The target was the thiamine biosynthesis protein ThiS from Poribacteria bacterium.

Target sequence: MLDSLNHKVILVKKKNITISINGKKQEISGNIDLLQLIGSLGFDPTKPGVAVAVNCEVVPQKMWSETRINPDSEIEIIHAVQGG

Starting nanobody, numbered sequentially along the chain: QVQLVESGGGVVQAGGSLRLSCAASGSTSNINMMAWYRQAPGNVRRLVAAIFIKTRSTNYEDSVRGRFTISRDNAENTVSLQMNSLKPEDTAIYYCNVVLWDPEDELYVGSWGQGTQVTVSS

Predicted structure:
Amino acid sequence: MLDSLNHKVILVKKKNITISINGKKQEISGNIDLLQLIGSLGFDPTKPGVAVAVNCEVVPQKMWSETRINPDSEIEIIHAVQGG
Amino acid sequence: QVQLVESGGGVVQAGGSLRLSCAASGSTSNINMMAWYRQAPGNVRRLVAAIFIKTRSTNYEDSVRGRFTISRDNAENTVSLQMNSLKPEDTAIYYCNVVLWDPEDELYVGSWGQGTQVTVSS
């Protein structure tokens, strides 16, 4: 009866998804984008030399904040050597 | 859990300035990123600016680079967005966002504020 009478009752929406990062499974909340994920892992998302592929397709750095992460995505983070 | 409180929104004339502030409270020691996103009517929520705690790097949407500055208070749980040279296309609801590591559930969690309206009139 709560559902029909109290439509305004706060609904807790929690949406976790499972993805793979460099071959290891990880849970994340479904409301973060690729930029948020990469930066939170400790990679500097603004530096050249970090490349990211989602499902085997490279995503350009300027598109990371517009890239949604779907369940079961395969994310590869590649750190290119600079300098030497 | 983390609670976010935004302030500083309002109505301003084109060319004007506003400073948004977001205070984070609760379990804040695992915050990895603080950011501002905005949502204009009929559009999806998009990044405006982010600051990454571990690297101290900042990232900006191209349309705001040079006009907006994201900064973090040395007290570490407040993020601000200084918005200069405001244009009507900056009109949107601005949302504070943090990303943190939840050690009990072992996952990265995004937390969002309720949003603050910025309206730039021409």

All structures and effects on binding described here were computational predictions, not measurements.

## Trial 1: M33→I

M33→I changed a binder residue in CDR1 that rested against target Q36. The variant's affinity was estimated to be far lower than that of the starting design, which remained the incumbent. No reliable pose emerged. Isoleucine branches close to the backbone and may have fitted this arrangement less easily than flexible methionine.

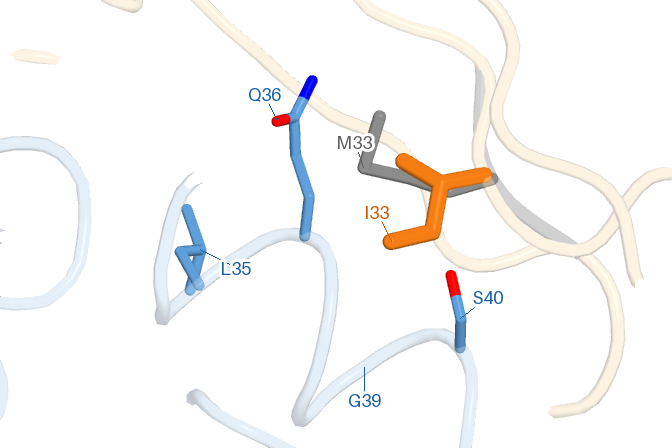
M33→I overlaid on the earlier pose near target L35, Q36, G39 and S40, with the old side chain gray, the new one orange and target residues blue. In every panel, a dashed line is a polar contact in that particular model; the description keeps to bonds found in a majority of the models.

## Trial 2: N59→D and V109→S

N59→D altered a CDR2 residue lying against target T46, and V109→S a CDR3 residue that only grazed target S29. The predicted outcome for engagement was a large loss. The binder could not be placed confidently, leaving the roles of the added charge and the lost valine unresolved.

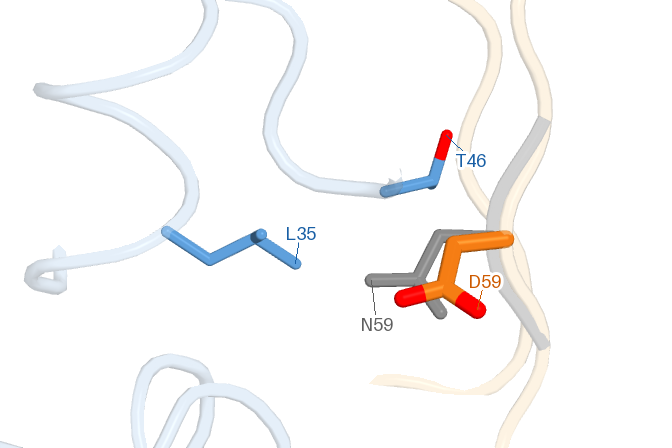
N59→D overlaid on the earlier pose near target L35 and T46.

## Trial 3: F52→Y

F52→Y added a hydroxyl to a CDR2 ring that touched target L35, G39 and P45. Once it was introduced, the nanobody became a much tighter predicted binder and the new incumbent. Y52 kept G39 and P45 but left L35. Elsewhere, binder G110 paired its backbone with that of target S29, and binder W112 hydrogen-bonded to the backbone of target G30. The hydroxyl had no evident partner, so the benefit may have come from a shift in seating.

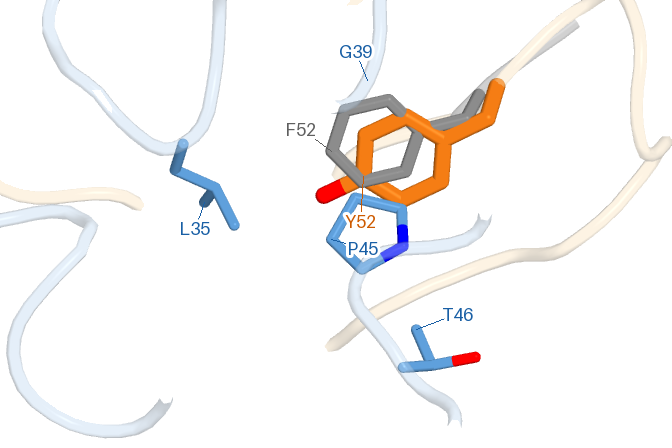
F52→Y beside target L35, G39, P45 and T46.

## Trial 4: M33→I

M33→I was tried with Y52 in place, again replacing the methionine against target Q36. The variant's predicted engagement faded sharply. Without a dependable pose, there were no contacts to explain why.

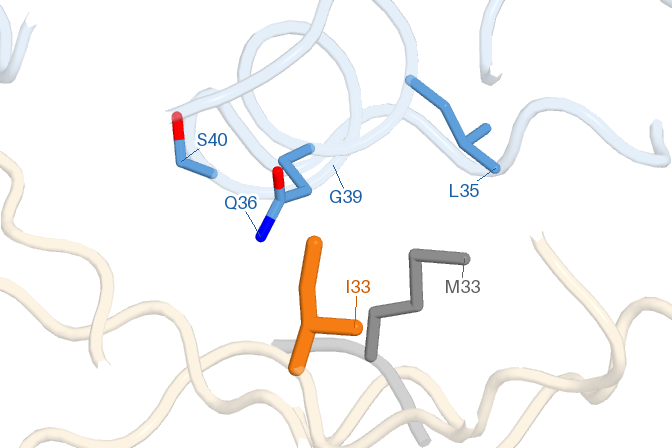
M33→I near target L35, Q36, G39 and S40.

## Trial 5: E106→L

E106→L replaced a CDR3 glutamate whose backbone hydrogen-bonded to target Q26. In this variant, the binder's modelled hold was far weaker, and its placement was uncertain. Leucine could in principle make the same backbone bond, so glutamate perhaps mattered through its charge or its influence on loop shape.

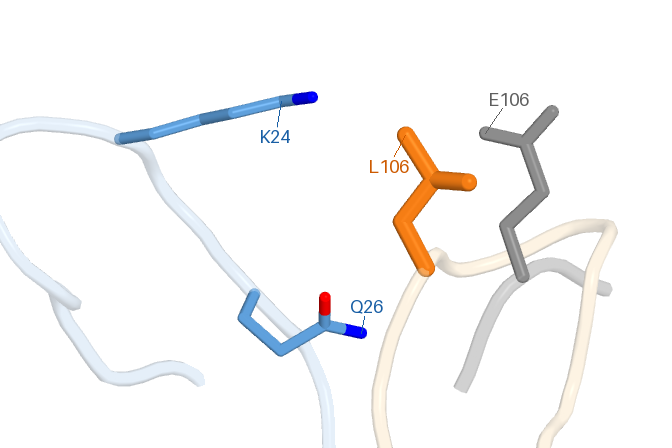
E106→L overlaid on the earlier pose near target K24 and Q26.

## Trial 6: S57→T and Y108→I

S57→T changed a CDR2 serine hydrogen-bonded to target D44. Y108→I changed a CDR3 tyrosine that touched target Q26, I28, S40 and L41 and paired its backbone with target E27 and S29. The variant's affinity was estimated to be higher than the incumbent's, and both edits were carried forward.

T57 kept the bond to D44 and added packing against it. I108 retained the backbone pairing but packed only against Q26 and I28. Binder W112 lost its bond to target G30, while binder G110 still bonded to target S29, though no longer backbone to backbone. Beta-branched isoleucine plausibly suited pairing with a target strand, but neither edit could be credited alone.

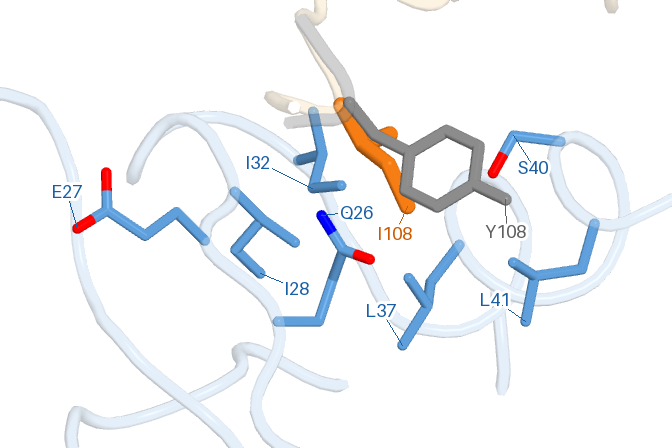
Y108→I among target Q26, E27, I28, S40 and L41.

## Trial 7: N97→Y and G110→Q

N97→Y and G110→Q enlarged two CDR3 residues, the first hydrogen-bonded to target Q36 and the second, through its backbone, to target S29. The computed outcome was a large loss of engagement. Q110 added bonds to the backbone of target G30 and N31, but Y97 merely leaned on Q36, and binder V99 lost touch with that residue. Disturbing the contacts around Q36 may have outweighed the new bonds, although the edits were not separated.

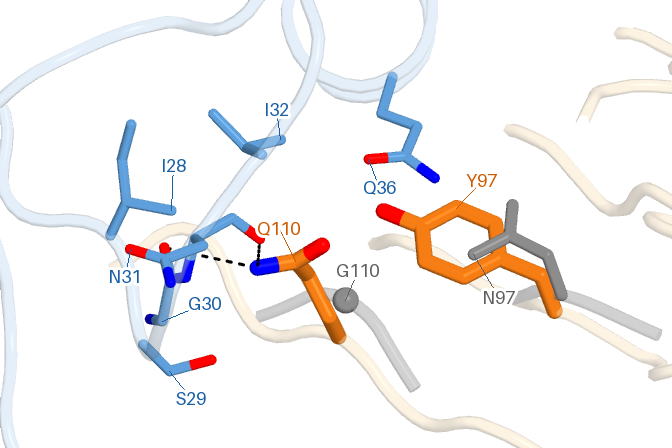
N97→Y and G110→Q near target S29, G30, N31, I32 and Q36.

## Trial 8: I108→F

I108→F put a ring where the binder's isoleucine touched target Q26 and I28. With this edit, the nanobody became a weaker predicted binder. F108 additionally reached target L37, S40 and L41, but binder N32 and T57 lost their hydrogen bonds to target S40 and D44, respectively. The ring may have gained local packing by shifting the rest of the interface.

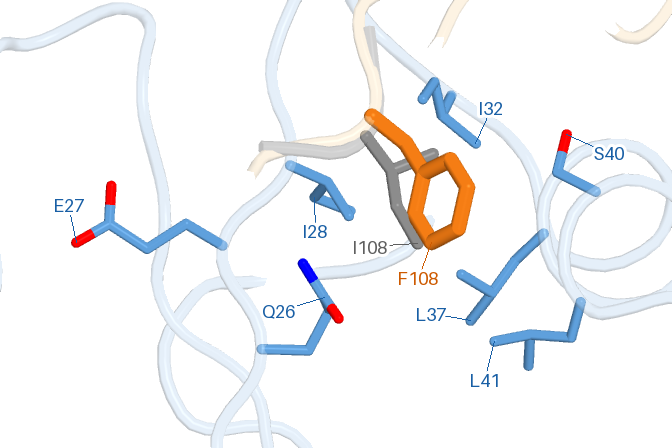
I108→F among target Q26, I28, L37, S40 and L41.

## Trial 9: Y52→L and G110→R

Y52→L removed the CDR2 ring against target G39 and P45, while G110→R replaced the CDR3 glycine bonded to target S29. Engagement was predicted to fall steeply. No trustworthy pose was found; losing the flat ring or crowding the target strand with arginine could each have contributed.

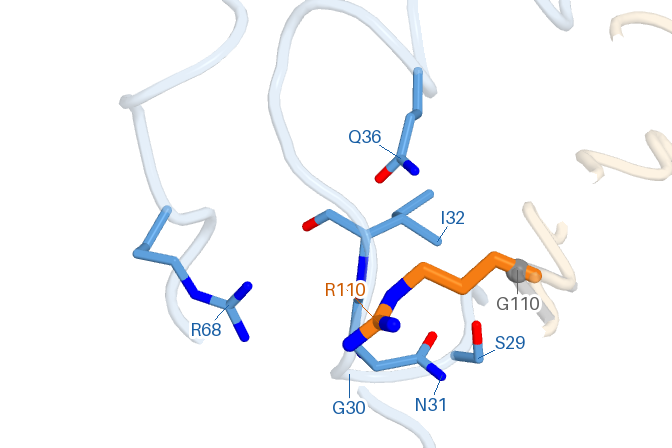
G110→R overlaid on the earlier pose near target S29, G30, N31 and R68.

## Trial 10: I108→Q

I108→Q placed an amide at the binder position that packed against target Q26 and I28. The variant's computed hold was far weaker, with no well-defined pose. A polar group probably suited the largely hydrophobic patch around target I28 poorly.

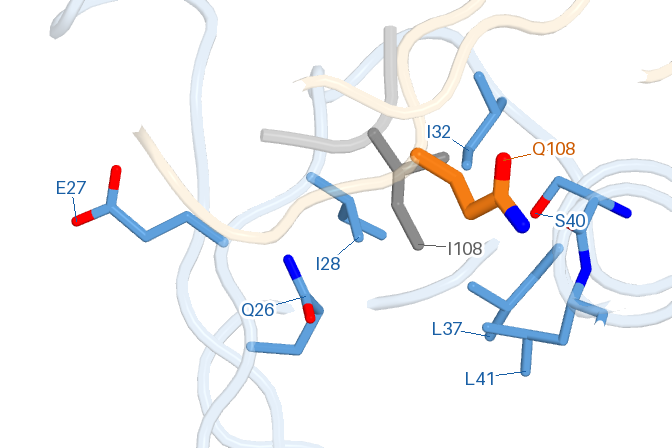
I108→Q overlaid on the earlier pose near target Q26, I28, I32, L37 and L41.

## Trial 11: N97→T and V99→L

N97→T altered the binder's hydrogen-bond partner for target Q36, and V99→L a nearby CDR3 residue touching target Q36 and S40. Affinity was estimated to be far below the incumbent's. Yet T97 kept the bond, and L99 kept both contacts while adding target I32. The contacts did not explain this loss.

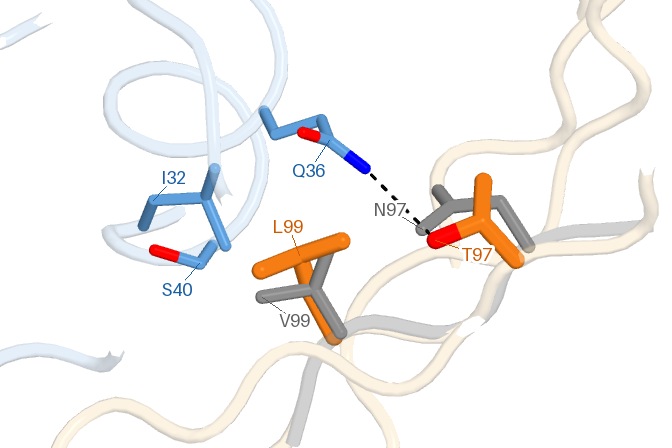
N97→T and V99→L beside target I32, Q36 and S40.

## Trial 12: W101→T and I108→S

W101→T and I108→S shrank two CDR3 side chains that met target Q26, the second also touching target I28. The predicted outcome was a severe loss of engagement. The complex could not be modelled reliably, possibly because so much nonpolar surface was removed at once.

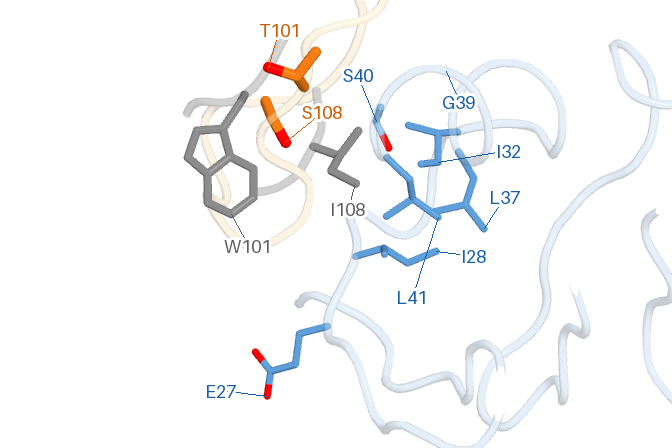
W101→T and I108→S near target I28, L37, S40 and L41.

## Trial 13: I108→H

I108→H exchanged the binder's isoleucine against target Q26 and I28 for a polar ring. Once it was introduced, the nanobody was expected to bind much more weakly. Its position on the target was unresolved. Like glutamine, histidine may have been too costly to bury here.

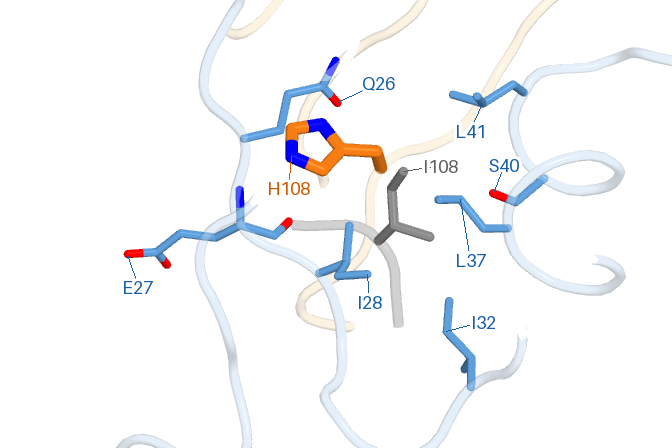
I108→H among target Q26, I28, I32, L37 and L41.

## Trial 14: I108→L

I108→L moved the branch point of the binder side chain touching target Q26 and I28. The variant's modelled engagement faded. L108 kept the backbone pairing and I28, but traded Q26 for target I32 and S40, and binder G110 lost its bond to target S29. Since the two isomers are similarly hydrophobic, shape probably mattered too.

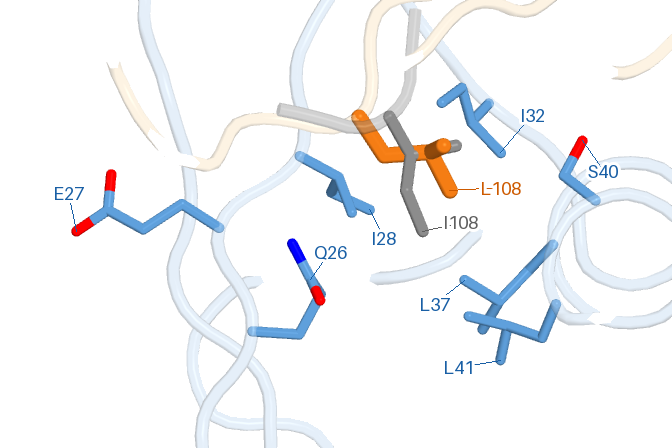
I108→L among target Q26, I28, I32 and S40.

## Trial 15: L107→S

L107→S trimmed a CDR3 leucine lying across target N16, E27 and I28. The binder's predicted hold was about the same, and the incumbent stayed. S107 touched only E27, suggesting that leucine's extra packing contributed little.

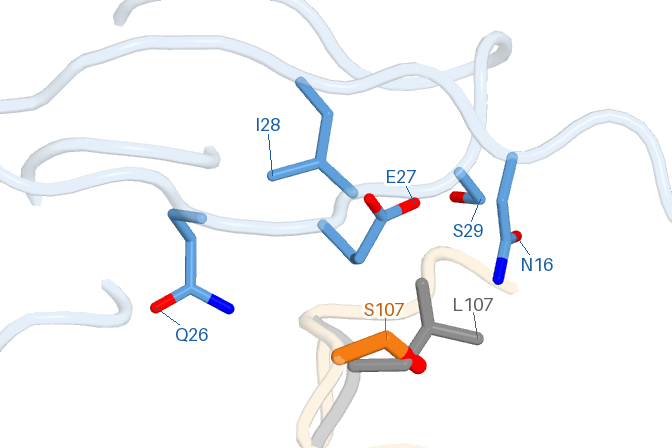
L107→S beside target N16, E27 and I28.

## Trial 16: T55→H and I108→L

T55→H changed a CDR2 residue against target D44, while I108→L again replaced the isoleucine against target Q26 and I28. The variant's estimated affinity was far lower than the incumbent's. H55 bonded to the backbone of target G42, F43 and D44, but L108 lost Q26, I28 and its pairing with target E27, and binder E106 lost its bond to Q26. The new loop contacts apparently could not compensate for loosening CDR3 from the target strand.

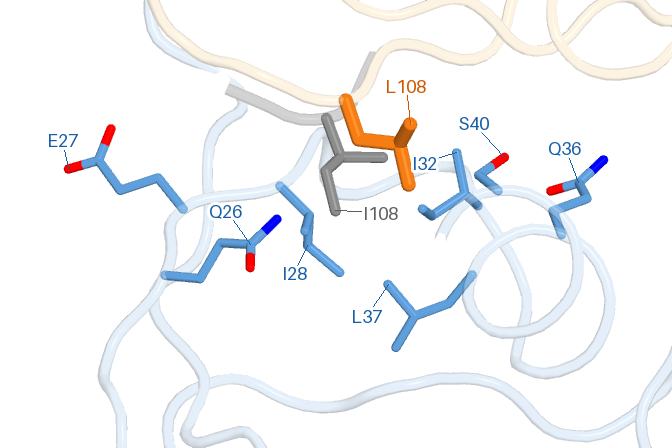
I108→L near target Q26, E27, I28, I32, L37 and S40.

## Trial 17: E106→P

E106→P introduced proline where the binder's backbone bonded to target Q26. The modelled outcome was a large loss. P106 made no lasting contact, and binder L107, I108 and G110 lost contacts with target N16, I28 and S29, respectively. Proline restricts the backbone and lacks an amide hydrogen, so it probably distorted this stretch.

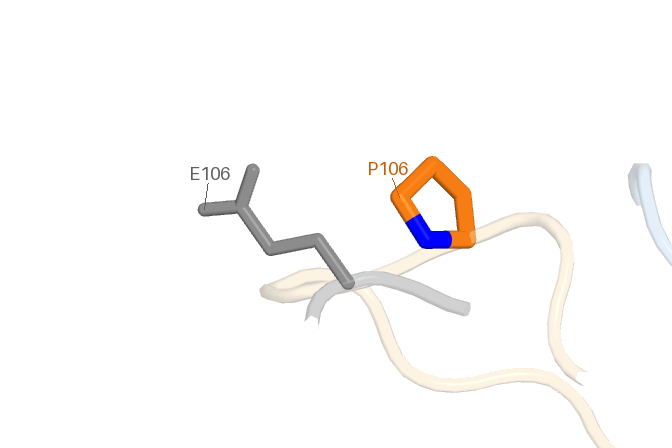
E106→P with the old binder overlaid on the new pose and no target residue near enough to draw.

## Trial 18: M33→I

M33→I was applied to the incumbent carrying Y52, T57 and I108, in which the methionine touched target Q36 and G39. With the edit in place, the nanobody became a tighter predicted binder and took over as incumbent. I33 kept both contacts and added target S40, while binder W112 gained packing against target N31. Binder N32 lost its bond to S40, and binder V99 its packing there.

This background differed from that of trial 4 only by S57→T and Y108→I. One or both may have reseated the binder enough to accommodate I33.

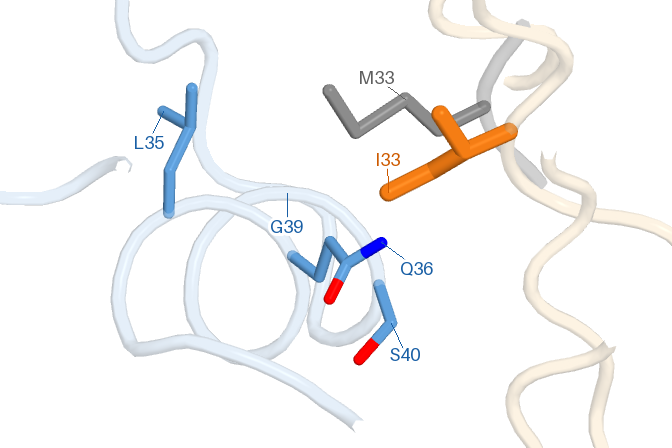
M33→I beside target L35, Q36, G39 and S40.

## The resulting design

The best design combined M33→I, F52→Y, S57→T and Y108→I. It was predicted to bind far better than the start, with a confidently modelled interface.

Final sequence: QVQLVESGGGVVQAGGSLRLSCAASGSTSNINIMAWYRQAPGNVRRLVAAIYIKTRTTNYEDSVRGRFTISRDNAENTVSLQMNSLKPEDTAIYYCNVVLWDPEDELIVGSWGQGTQVTVSS

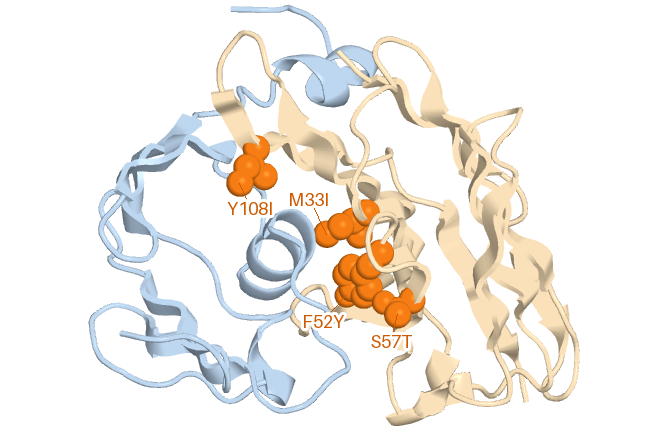
The whole final complex, with the target pale blue, the binder pale orange and side chains that differ from the start as orange spheres.

## What the predictions favored

The predictions favored a CDR3 backbone running along target Q26 to S29, held by binder E106, I108 and G110. Position 108 did best with hydrophobic, beta-branched isoleucine, whereas 107 tolerated serine. Around target Q36, the favored binder residues were N97 for hydrogen bonding and V99 for packing, with I33 helping only once T57 and I108 were present.

In CDR2, the models preferred tyrosine at 52 against target G39 and P45, alongside a small hydroxyl-bearing residue at 57 for target D44. Framework Y37 and R46, never edited, supplied a hydrogen bond to target D33 and a salt bridge to target E66, respectively.

The predictions argued against glutamine or histidine at binder 108, less strongly against phenylalanine or leucine there, and against leucine or proline at 106. Bulky residues at 55, 97 and 110 also fared poorly, though they were tested only in paired edits. Extra contacts were no assurance of better predicted binding, especially when existing hydrogen bonds were given up.